The target was an AlpA-family transcriptional regulator from Streptomyces, or possibly one domain of it, with this sequence: MTTPHGRDGRPLVTTDLAAYSLGMTPKRFRDWARRRHLTPAGSRPNPARGQALALWDLADITDATQDKTPAGEQTPTHAA

The starting binder was an antibody Fv, numbered sequentially along each chain: VH: EVQLVESGGGLIQPGGSLRLSCAASGFNFSNFAMSWVRQAPGKGLEWVSVIDYDGTTYYADSVKGRFTISRDNSKNTLYLQMSSLRAEDTAVYYCARFVDLGFEYWGQGTMVTVSS VL: DIQMTQSPFTLSASVGDRVTITCRASQSIDNELNWYQQKPGKAPKLLIYAADSLESGVPSRFSGSESGTDFTLTISSLQPEDFATYYCQQTYKSPLTFGQGTKVEIK

This is the structural model for those sequences.
């Protein structure tokens, strides 16, 4: 069984892993994502709980971290 | 934009069968768990079933053995096969995208009336 | 199953009023409670998730809070578009369960 893949071919990640990759708690990550209008790229049921687990595209996370780019950081100059 | 459009509702006699469809667009359907939620006329909301991206299914006790949720990822379509229908199954049936933030996107609903 | 009890079932209010709707869970559900708004003939709309977090695009006049198993939806200054039925929903344990709804009507 395989997790779905994001637009750059990497597997989608759970909220816990996404938060960990940014040094955040899961709650802080959800708030951060909401403010940046980032939405899950996938989901799956949690058989022990009533809610689905959100799955995130790492490329979307990377793009969202660049929304508040410090002065002088370069952005791509060609088609994305 | 995310769109979910249900169809296939109608009037059916008790004991009958009916298949509902939900056409999805604006997102990568194959990556998401999808759910059916129903609402009897003048009543509240009741979760019915969910299907994982890999086809694993879960059902409310009230419909187990009578309803089958399925998906066709090549057609971006969610299905609910209803059998052995009862009067208490009368409801508007909604298709919803299911994530840990709740049911964030819903279709317009399709009405199923089970009556003699 | 976890039962969600909403109160009141019906509430009459005027534009500009502060409106409070309560939802009680039959057991601890942590902060795993959502609020939905539903207008006649329309699907529900997610307003608040995780008890107090606003969904994207929801006006700041909506807020949620919790105390133990009691959850509250507050509309700080009711607007004409807020006349609707509101549902709470627990996401703690399957099966997912909703409150019976609170209809907010114009006074």
């Amino acid at each position: 069984m395989t997790t779905p893949h994001g637009r750059d071919g990497r597997p989608l990640v759970t909220t816990d892993l996404a938060a960990y990759s940014l040094g955040m708690t899961p709650k802080r990550f959800r708030d951060w994502a909401r403010r940046r209008h980032l939405t899950p790229a996938g989901s799956r049921p949690n058989p022990a709980r009533g809610q689905a687990l959100a799955l995130w595209d790492l490329a979307d996370i990377t793009d969202a971290t660049q929304d508040k780019t410090p002065a002088g950081e370069q952005t791509p100059t060609h088609a994305a | 934009e995310v769109q979910l459009v249900e169809s296939g509702g109608g009037l059916i006699q008790p004991g009958g069968s009916l298949r509902l469809s939900c056409a999805a667009s604006g997102f990568n359907f194959s990556n998401f768990a999808m759910s059916w939620v129903r609402q009897a006329p003048g009543k509240g909301l009741e979760w019915v079933s969910v299907i994982d991206y890999d086809g694993t299914t879960y059902y409310a006790d009230s419909v187990k053995g009578r309803f089958t949720i399925s998906r066709d990822n090549s057609k971006n379509t969610l299905y609910l096969q209803m059998s052995s229908l009862r009067a208490e199954d009368t409801a508007v049936y909604y298709c919803a995208r299911f994530v840990d933030l709740g049911f964030e996107y819903w279709g317009q609903g399709t009405m199923v009336t089970v009556s003699s | 199953d976890i039962q969600m009890t909403q109160s009141p079932f019906t509430l009459s209010a005027s534009v500009g009023d502060r409106v409070t709707i309560t939802c009680r869970a039959s057991q601890s559900i942590d902060n795993e409670l959502n609020w939905y708004q539903q207008k006649p003939g329309k699907a529900p709309k997610l307003l608040i998730y995780a008890a107090d977090s606003l969904e994207s695009g929801v006006p700041s006049r909506f807020s949620g809070s919790e105390s133990g198993t009691d959850f509250t939806l507050t509309i700080s200054s009711l607007q004409p578009e807020d006349f609707a039925t509101y549902y709470c929903q627990q996401t703690y344990k399957s099966p997912l369960t909703f409150g019976q709804g609170t209809k907010v009507e114009i006074k």

The site centred on target Ala41 to Ala54, a stretch of strand and loop. The heavy chain paired with the backbone of target Ser43 and gathered around Arg44 and Pro45, while the light chain met target Arg49 to Gln51. The target's N-terminal tail and a helix bearing Arg30 and Arg34 also took part. Nothing was measured: every structure was predicted, and every binding outcome was inferred from those predictions. Each mutant was made from, and compared with, the best design so far, called the incumbent.

## Mutant 1: heavy-chain 32 and 50, light-chain 94

Heavy-chain phenylalanine 32 to threonine and valine 50 to tyrosine, with light-chain serine 94 to leucine, scored below the starting design. The phenylalanine had rested against target Ala41 and Gly42, and the valine against Pro45, while the serine had only grazed the target. The mutant could not be placed reliably, and no single substitution could be blamed.

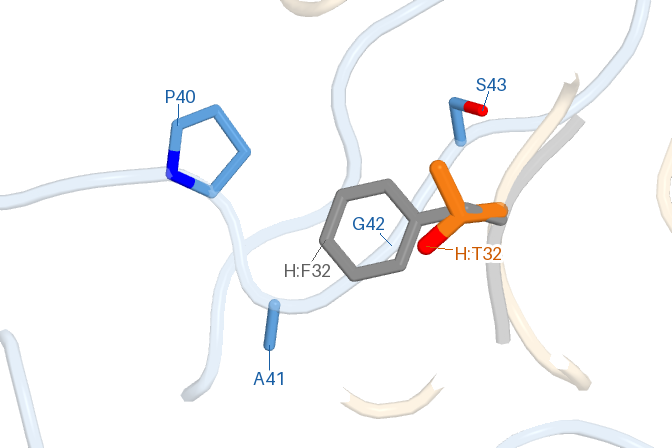
Heavy-chain phenylalanine 32 (gray) to threonine (orange), beside target Pro40 to Ser43 (blue). Only one of the repeated predictions is pictured each time, with dashes for its possible hydrogen bonds; a bond that most other predictions lack is treated as absent in the text.

## Mutant 2: heavy-chain 98

Heavy-chain phenylalanine 98 to alanine scored level with the incumbent and was not kept. Packing against target Gln51 and Ala52 disappeared, but the backbone hydrogen bond to target Ser43 survived, suggesting that the ring contributed little.

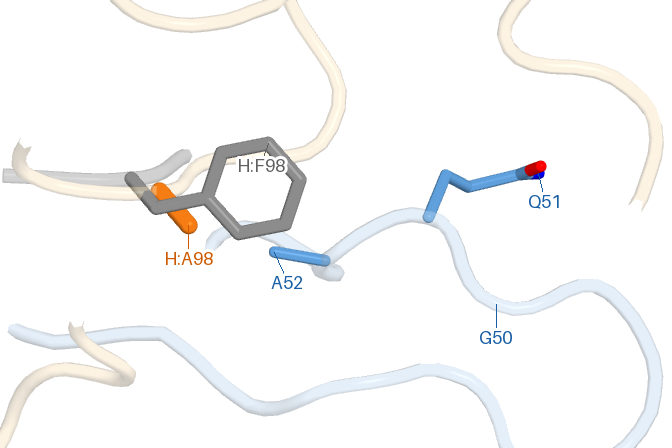
Heavy-chain phenylalanine 98 to alanine, with target Gly50, Gln51 and Ala52.

## Mutant 3: heavy-chain 98, light-chain 93

Heavy-chain phenylalanine 98 to asparagine, with light-chain lysine 93 to glutamine, left predicted binding essentially unchanged. The asparagine retained the backbone bond to target Ser43 and contact with Ala52, again suggesting a dispensable ring. The glutamine, like the lysine, merely brushed the target loop. The starting design remained the incumbent.

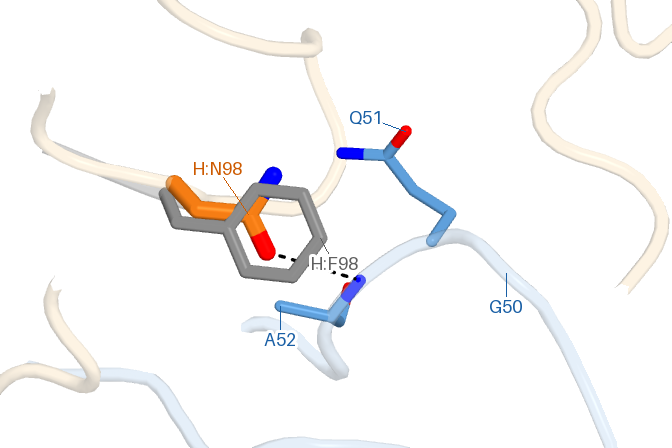
Heavy-chain phenylalanine 98 to asparagine, near target Gly50 to Ala52.

## Mutant 4: heavy-chain 100

Heavy-chain aspartate 100 to tryptophan was predicted to boost binding and became the incumbent. The aspartate had formed a salt bridge with target Arg30 and a backbone hydrogen bond with Ala52. Tryptophan gave up both and lay against target Arg30, Pro40, Ala54 and Trp56, while heavy-chain Asn31 gained a hydrogen bond to the backbone of target His5. Covering this largely nonpolar patch probably outweighed the lost polar bonds, whose value is offset by the cost of shedding water.

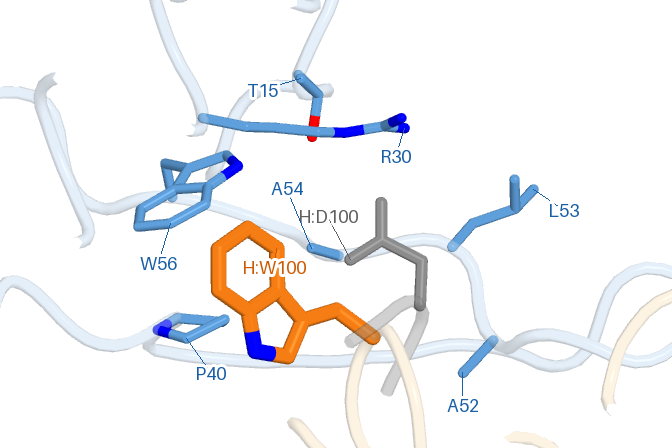
Heavy-chain aspartate 100 to tryptophan, among target Arg30, Pro40, Ala54 and Trp56.

## Mutant 5: heavy-chain 50, light-chain 49

With heavy-chain valine 50 to alanine and light-chain tyrosine 49 to histidine, the mutant was expected to be a far weaker binder. The valine had touched target Pro45, and the framework tyrosine had lain against target Arg34. Smaller side chains may have loosened either contact, but no dependable model of the complex emerged.

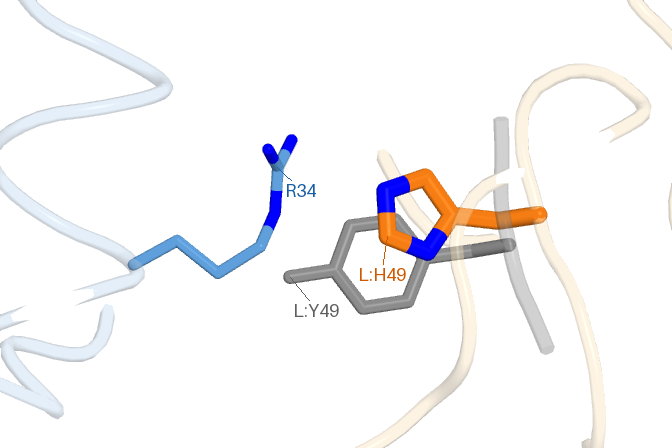
Light-chain tyrosine 49 to histidine, beside target Arg34.

## Mutant 6: light-chain 32

Light-chain glutamate 32 to tyrosine was predicted to diminish binding. Contact with target Gln51 persisted, but the salt bridge to target Arg49 gave way to simple packing. This arginine was apparently better served by an opposite charge than by a ring.

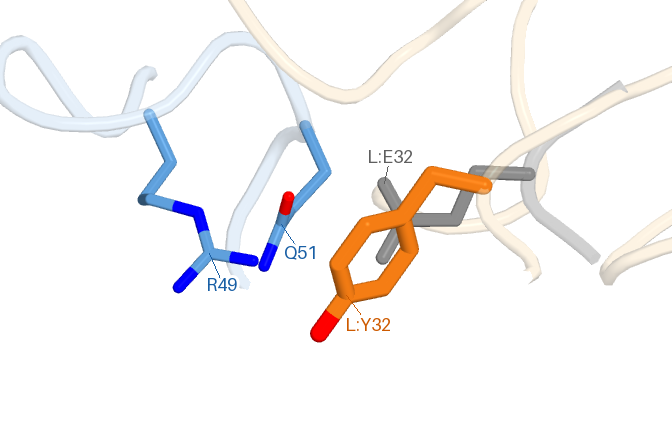
Light-chain glutamate 32 to tyrosine, with target Arg49 and Gln51.

## Mutant 7: light-chain 94

Light-chain serine 94 to tryptophan scored below the incumbent. Where serine had hardly reached the target, tryptophan pressed against its Pro45, Arg49 and Gly50 and hydrogen-bonded to its backbone at Asn46 and Arg49. Light-chain Asp30 also gained a salt bridge to target Arg49. These added contacts did not explain the decline.

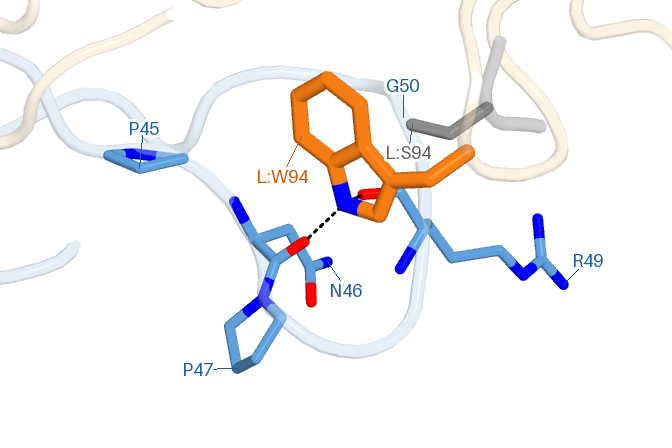
Light-chain serine 94 to tryptophan, with target Pro45, Asn46, Arg49 and Gly50.

## Mutant 8: heavy-chain 32 and 53

Heavy-chain phenylalanine 32 to serine and tyrosine 53 to arginine were together predicted to diminish binding sharply. The phenylalanine had covered target Ala41 and Gly42; the tyrosine had touched target Pro4 and Arg44, hydrogen-bonding to the latter. Losing the rings or bringing a positive charge near target Arg44 could have been responsible, though the mutant's placement was too uncertain to tell.

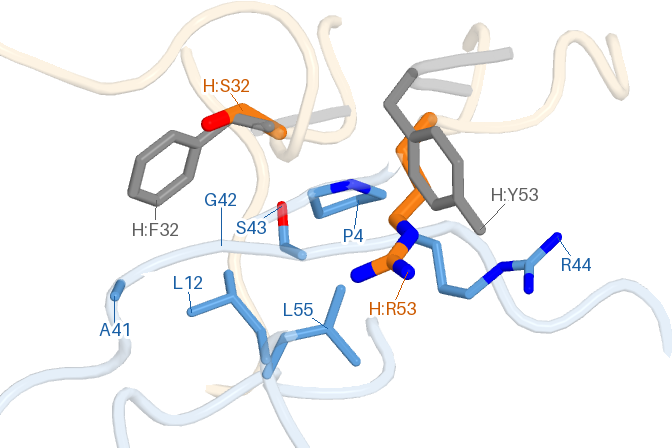
Heavy-chain tyrosine 53 to arginine and phenylalanine 32 to serine, overlaid on the earlier pose, with target Pro4 and Ala41 to Arg44.

## Mutant 9: heavy-chain 54

Heavy-chain aspartate 54 to isoleucine scored far below the incumbent. The aspartate had made a salt bridge with target Arg44, which a hydrocarbon side chain cannot replace, and the mutant yielded no trustworthy bound arrangement. A suitably placed carboxylate seemed important here.

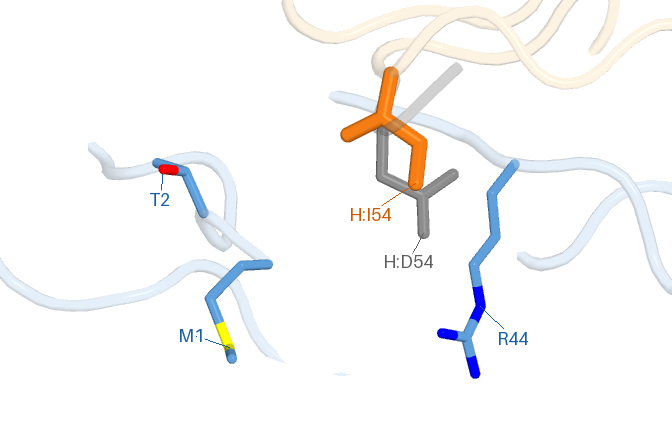
Heavy-chain aspartate 54 to isoleucine, near target Met1, Thr2 and Arg44.

## Mutant 10: heavy-chain 53

Heavy-chain tyrosine 53 to tryptophan was expected to give a stronger binder and was carried forward. The hydrogen bond to target Arg44 was lost, but the larger ring still met Arg44 and Pro4 and now reached target Met1, Thr2 and Thr3. Broader coverage of the tail plausibly accounted for the gain.

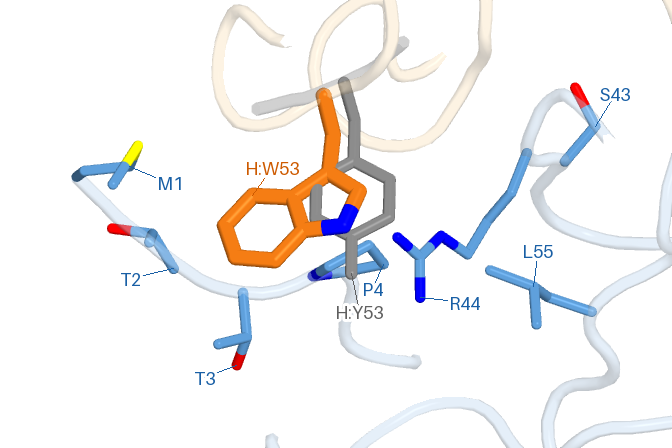
Heavy-chain tyrosine 53 to tryptophan, with target Met1 to Pro4 and Arg44.

## Mutant 11: heavy-chain 54 and 99

A large loss of binding was predicted for heavy-chain aspartate 54 to glutamate with valine 99 to threonine. The aspartate only skimmed target Arg44 in this incumbent, and glutamate lost even that contact. The valine had met target Pro40, whereas threonine met Ser43. Heavy-chain Asp52 also lost its salt bridge to target Arg44, and heavy-chain Val50 parted from target Pro45. This disturbance at the centre of the site probably mattered, but could not be assigned to either substitution.

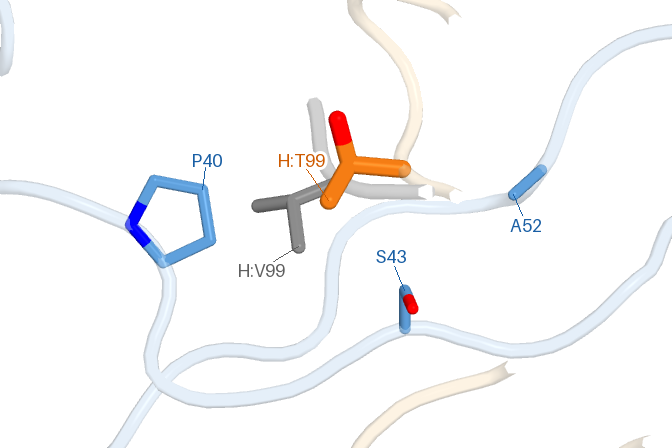
Heavy-chain valine 99 to threonine, with target Pro40, Ser43 and Ala52.

## Mutant 12: heavy-chain 101, light-chain 96

Heavy-chain leucine 101 to glutamate, with light-chain leucine 96 to isoleucine, scored above the incumbent and replaced it. The heavy-chain position exchanged a faint contact with target Gln51 for one with Arg30, while isoleucine stayed against target Gly50. Nearby, light-chain Thr91 gained packing against that glycine, light-chain Tyr92 lost a backbone bond to it, and light-chain Ser94 gained one to target Ala48. An acid near the arginine-bearing helix or a resettled loop may have helped; neither substitution was tested alone.

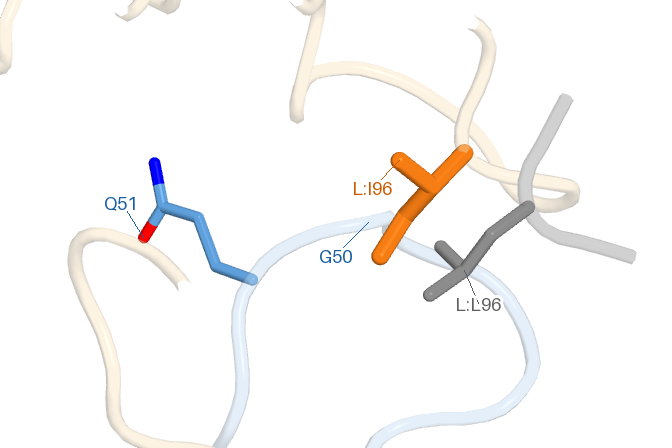
Light-chain leucine 96 to isoleucine, beside target Gly50 and Gln51.

## Mutant 13: light-chain 91 and 94

Light-chain threonine 91 to aspartate and serine 94 to tryptophan were expected to make a weaker binder. Aspartate kept the backbone bonds to target Gly50 and Gln51 but no longer packed against the glycine. Tryptophan traded the serine's backbone bond to target Ala48 for the contacts seen in mutant 7, and heavy-chain Trp53 lost its packing against target Arg44. Having scored poorly alone, the light-chain tryptophan was a plausible contributor.

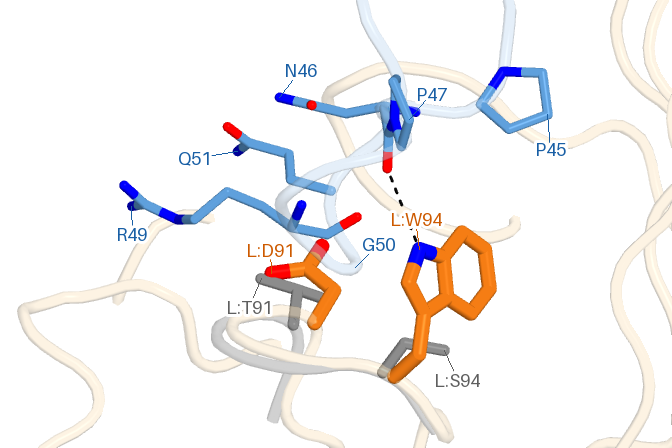
Light-chain serine 94 to tryptophan and threonine 91 to aspartate, with the old binder overlaid on the new pose, near target Pro45, Asn46 and Arg49 to Gln51.

## Mutant 14: heavy-chain 30 and 55, light-chain 53

Heavy-chain serine 30 to phenylalanine and glycine 55 to glutamate, with light-chain serine 53 to tryptophan, were predicted to boost binding, and all were kept. Both serines had made only glancing contact. The phenylalanine now lay along target Thr2, Thr3 and Pro4, and the new tryptophan against target Arg34, although heavy-chain Trp53 let go of target Thr2. The glutamate, like the glycine, had no consistent target partner. Added aromatic packing was a likely explanation, but individual contributions remained unresolved.

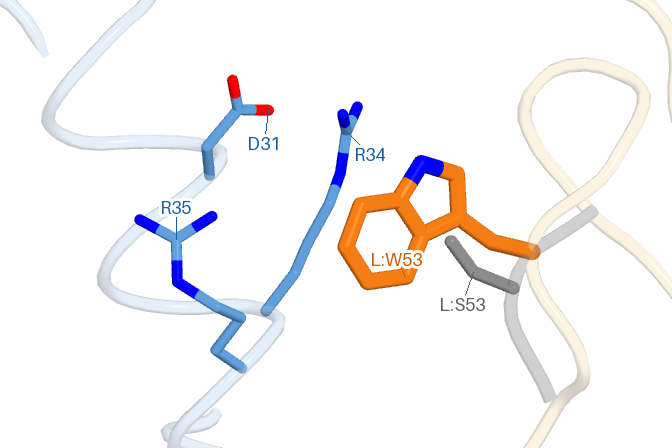
Light-chain serine 53 to tryptophan, with target Asp31, Arg34 and Arg35.

## Mutant 15: light-chain 92

Light-chain tyrosine 92 to arginine scored about the same as the incumbent, which stayed in place. The backbone hydrogen bond to target Arg49 persisted despite the newly adjacent positive charges, suggesting that this position acted mainly through its main chain.

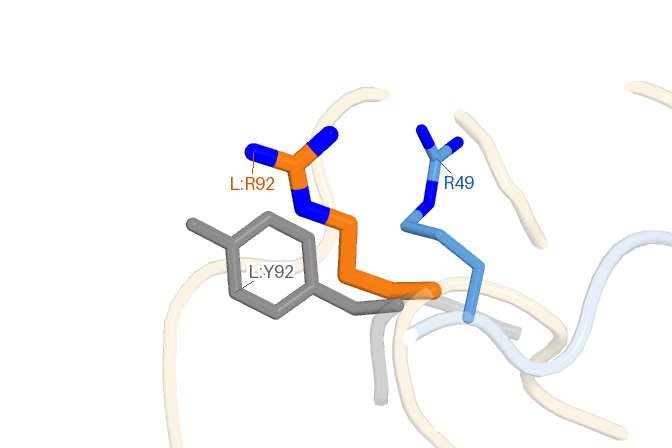
Light-chain tyrosine 92 to arginine, beside target Arg49.

## The resulting design

Mutant 14 was the best overall and scored far above the start. It carried heavy-chain Phe30, Trp53, Glu55, Trp100 and Glu101, with light-chain Trp53 and Ile96: VH: EVQLVESGGGLIQPGGSLRLSCAASGFNFFNFAMSWVRQAPGKGLEWVSVIDWDETTYYADSVKGRFTISRDNSKNTLYLQMSSLRAEDTAVYYCARFVWEGFEYWGQGTMVTVSS VL: DIQMTQSPFTLSASVGDRVTITCRASQSIDNELNWYQQKPGKAPKLLIYAADWLESGVPSRFSGSESGTDFTLTISSLQPEDFATYYCQQTYKSPITFGQGTKVEIK

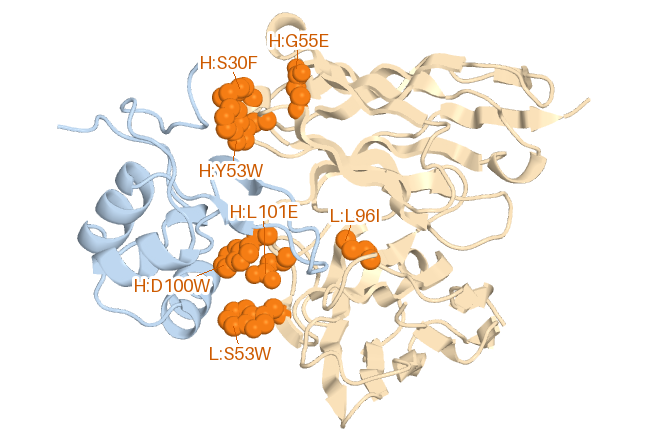
The final complex, with the target in pale blue, the binder in pale orange and the substituted side chains as orange spheres.

The predictions favored a preserved polar centre. Heavy-chain Asn31, Ala33 and Phe98 held target Ser43 through their backbones, as light-chain Thr91 and Tyr92 held the target loop; side-chain changes at heavy-chain 98 and light-chain 92 were tolerated. Acids met the target's arginines: heavy-chain Asp52 and Asp54 at Arg44, light-chain Glu32 at Arg49 and, in the final model, heavy-chain Glu101 at Arg34.

Around that centre, the predictions favored large aromatics: heavy-chain Trp100 against target Pro40 and Trp56, and heavy-chain Trp53 along the target's tail. Heavy-chain Phe30 on the tail and light-chain Trp53 on the helix had support only in combination. The predictions argued against replacing the acids at heavy-chain 54 and light-chain 32, and against bulk at light-chain 94. On the less direct evidence of combined substitutions, they also favored leaving the packing of heavy-chain Phe32, Val50 and Val99 and light-chain Tyr49 undisturbed.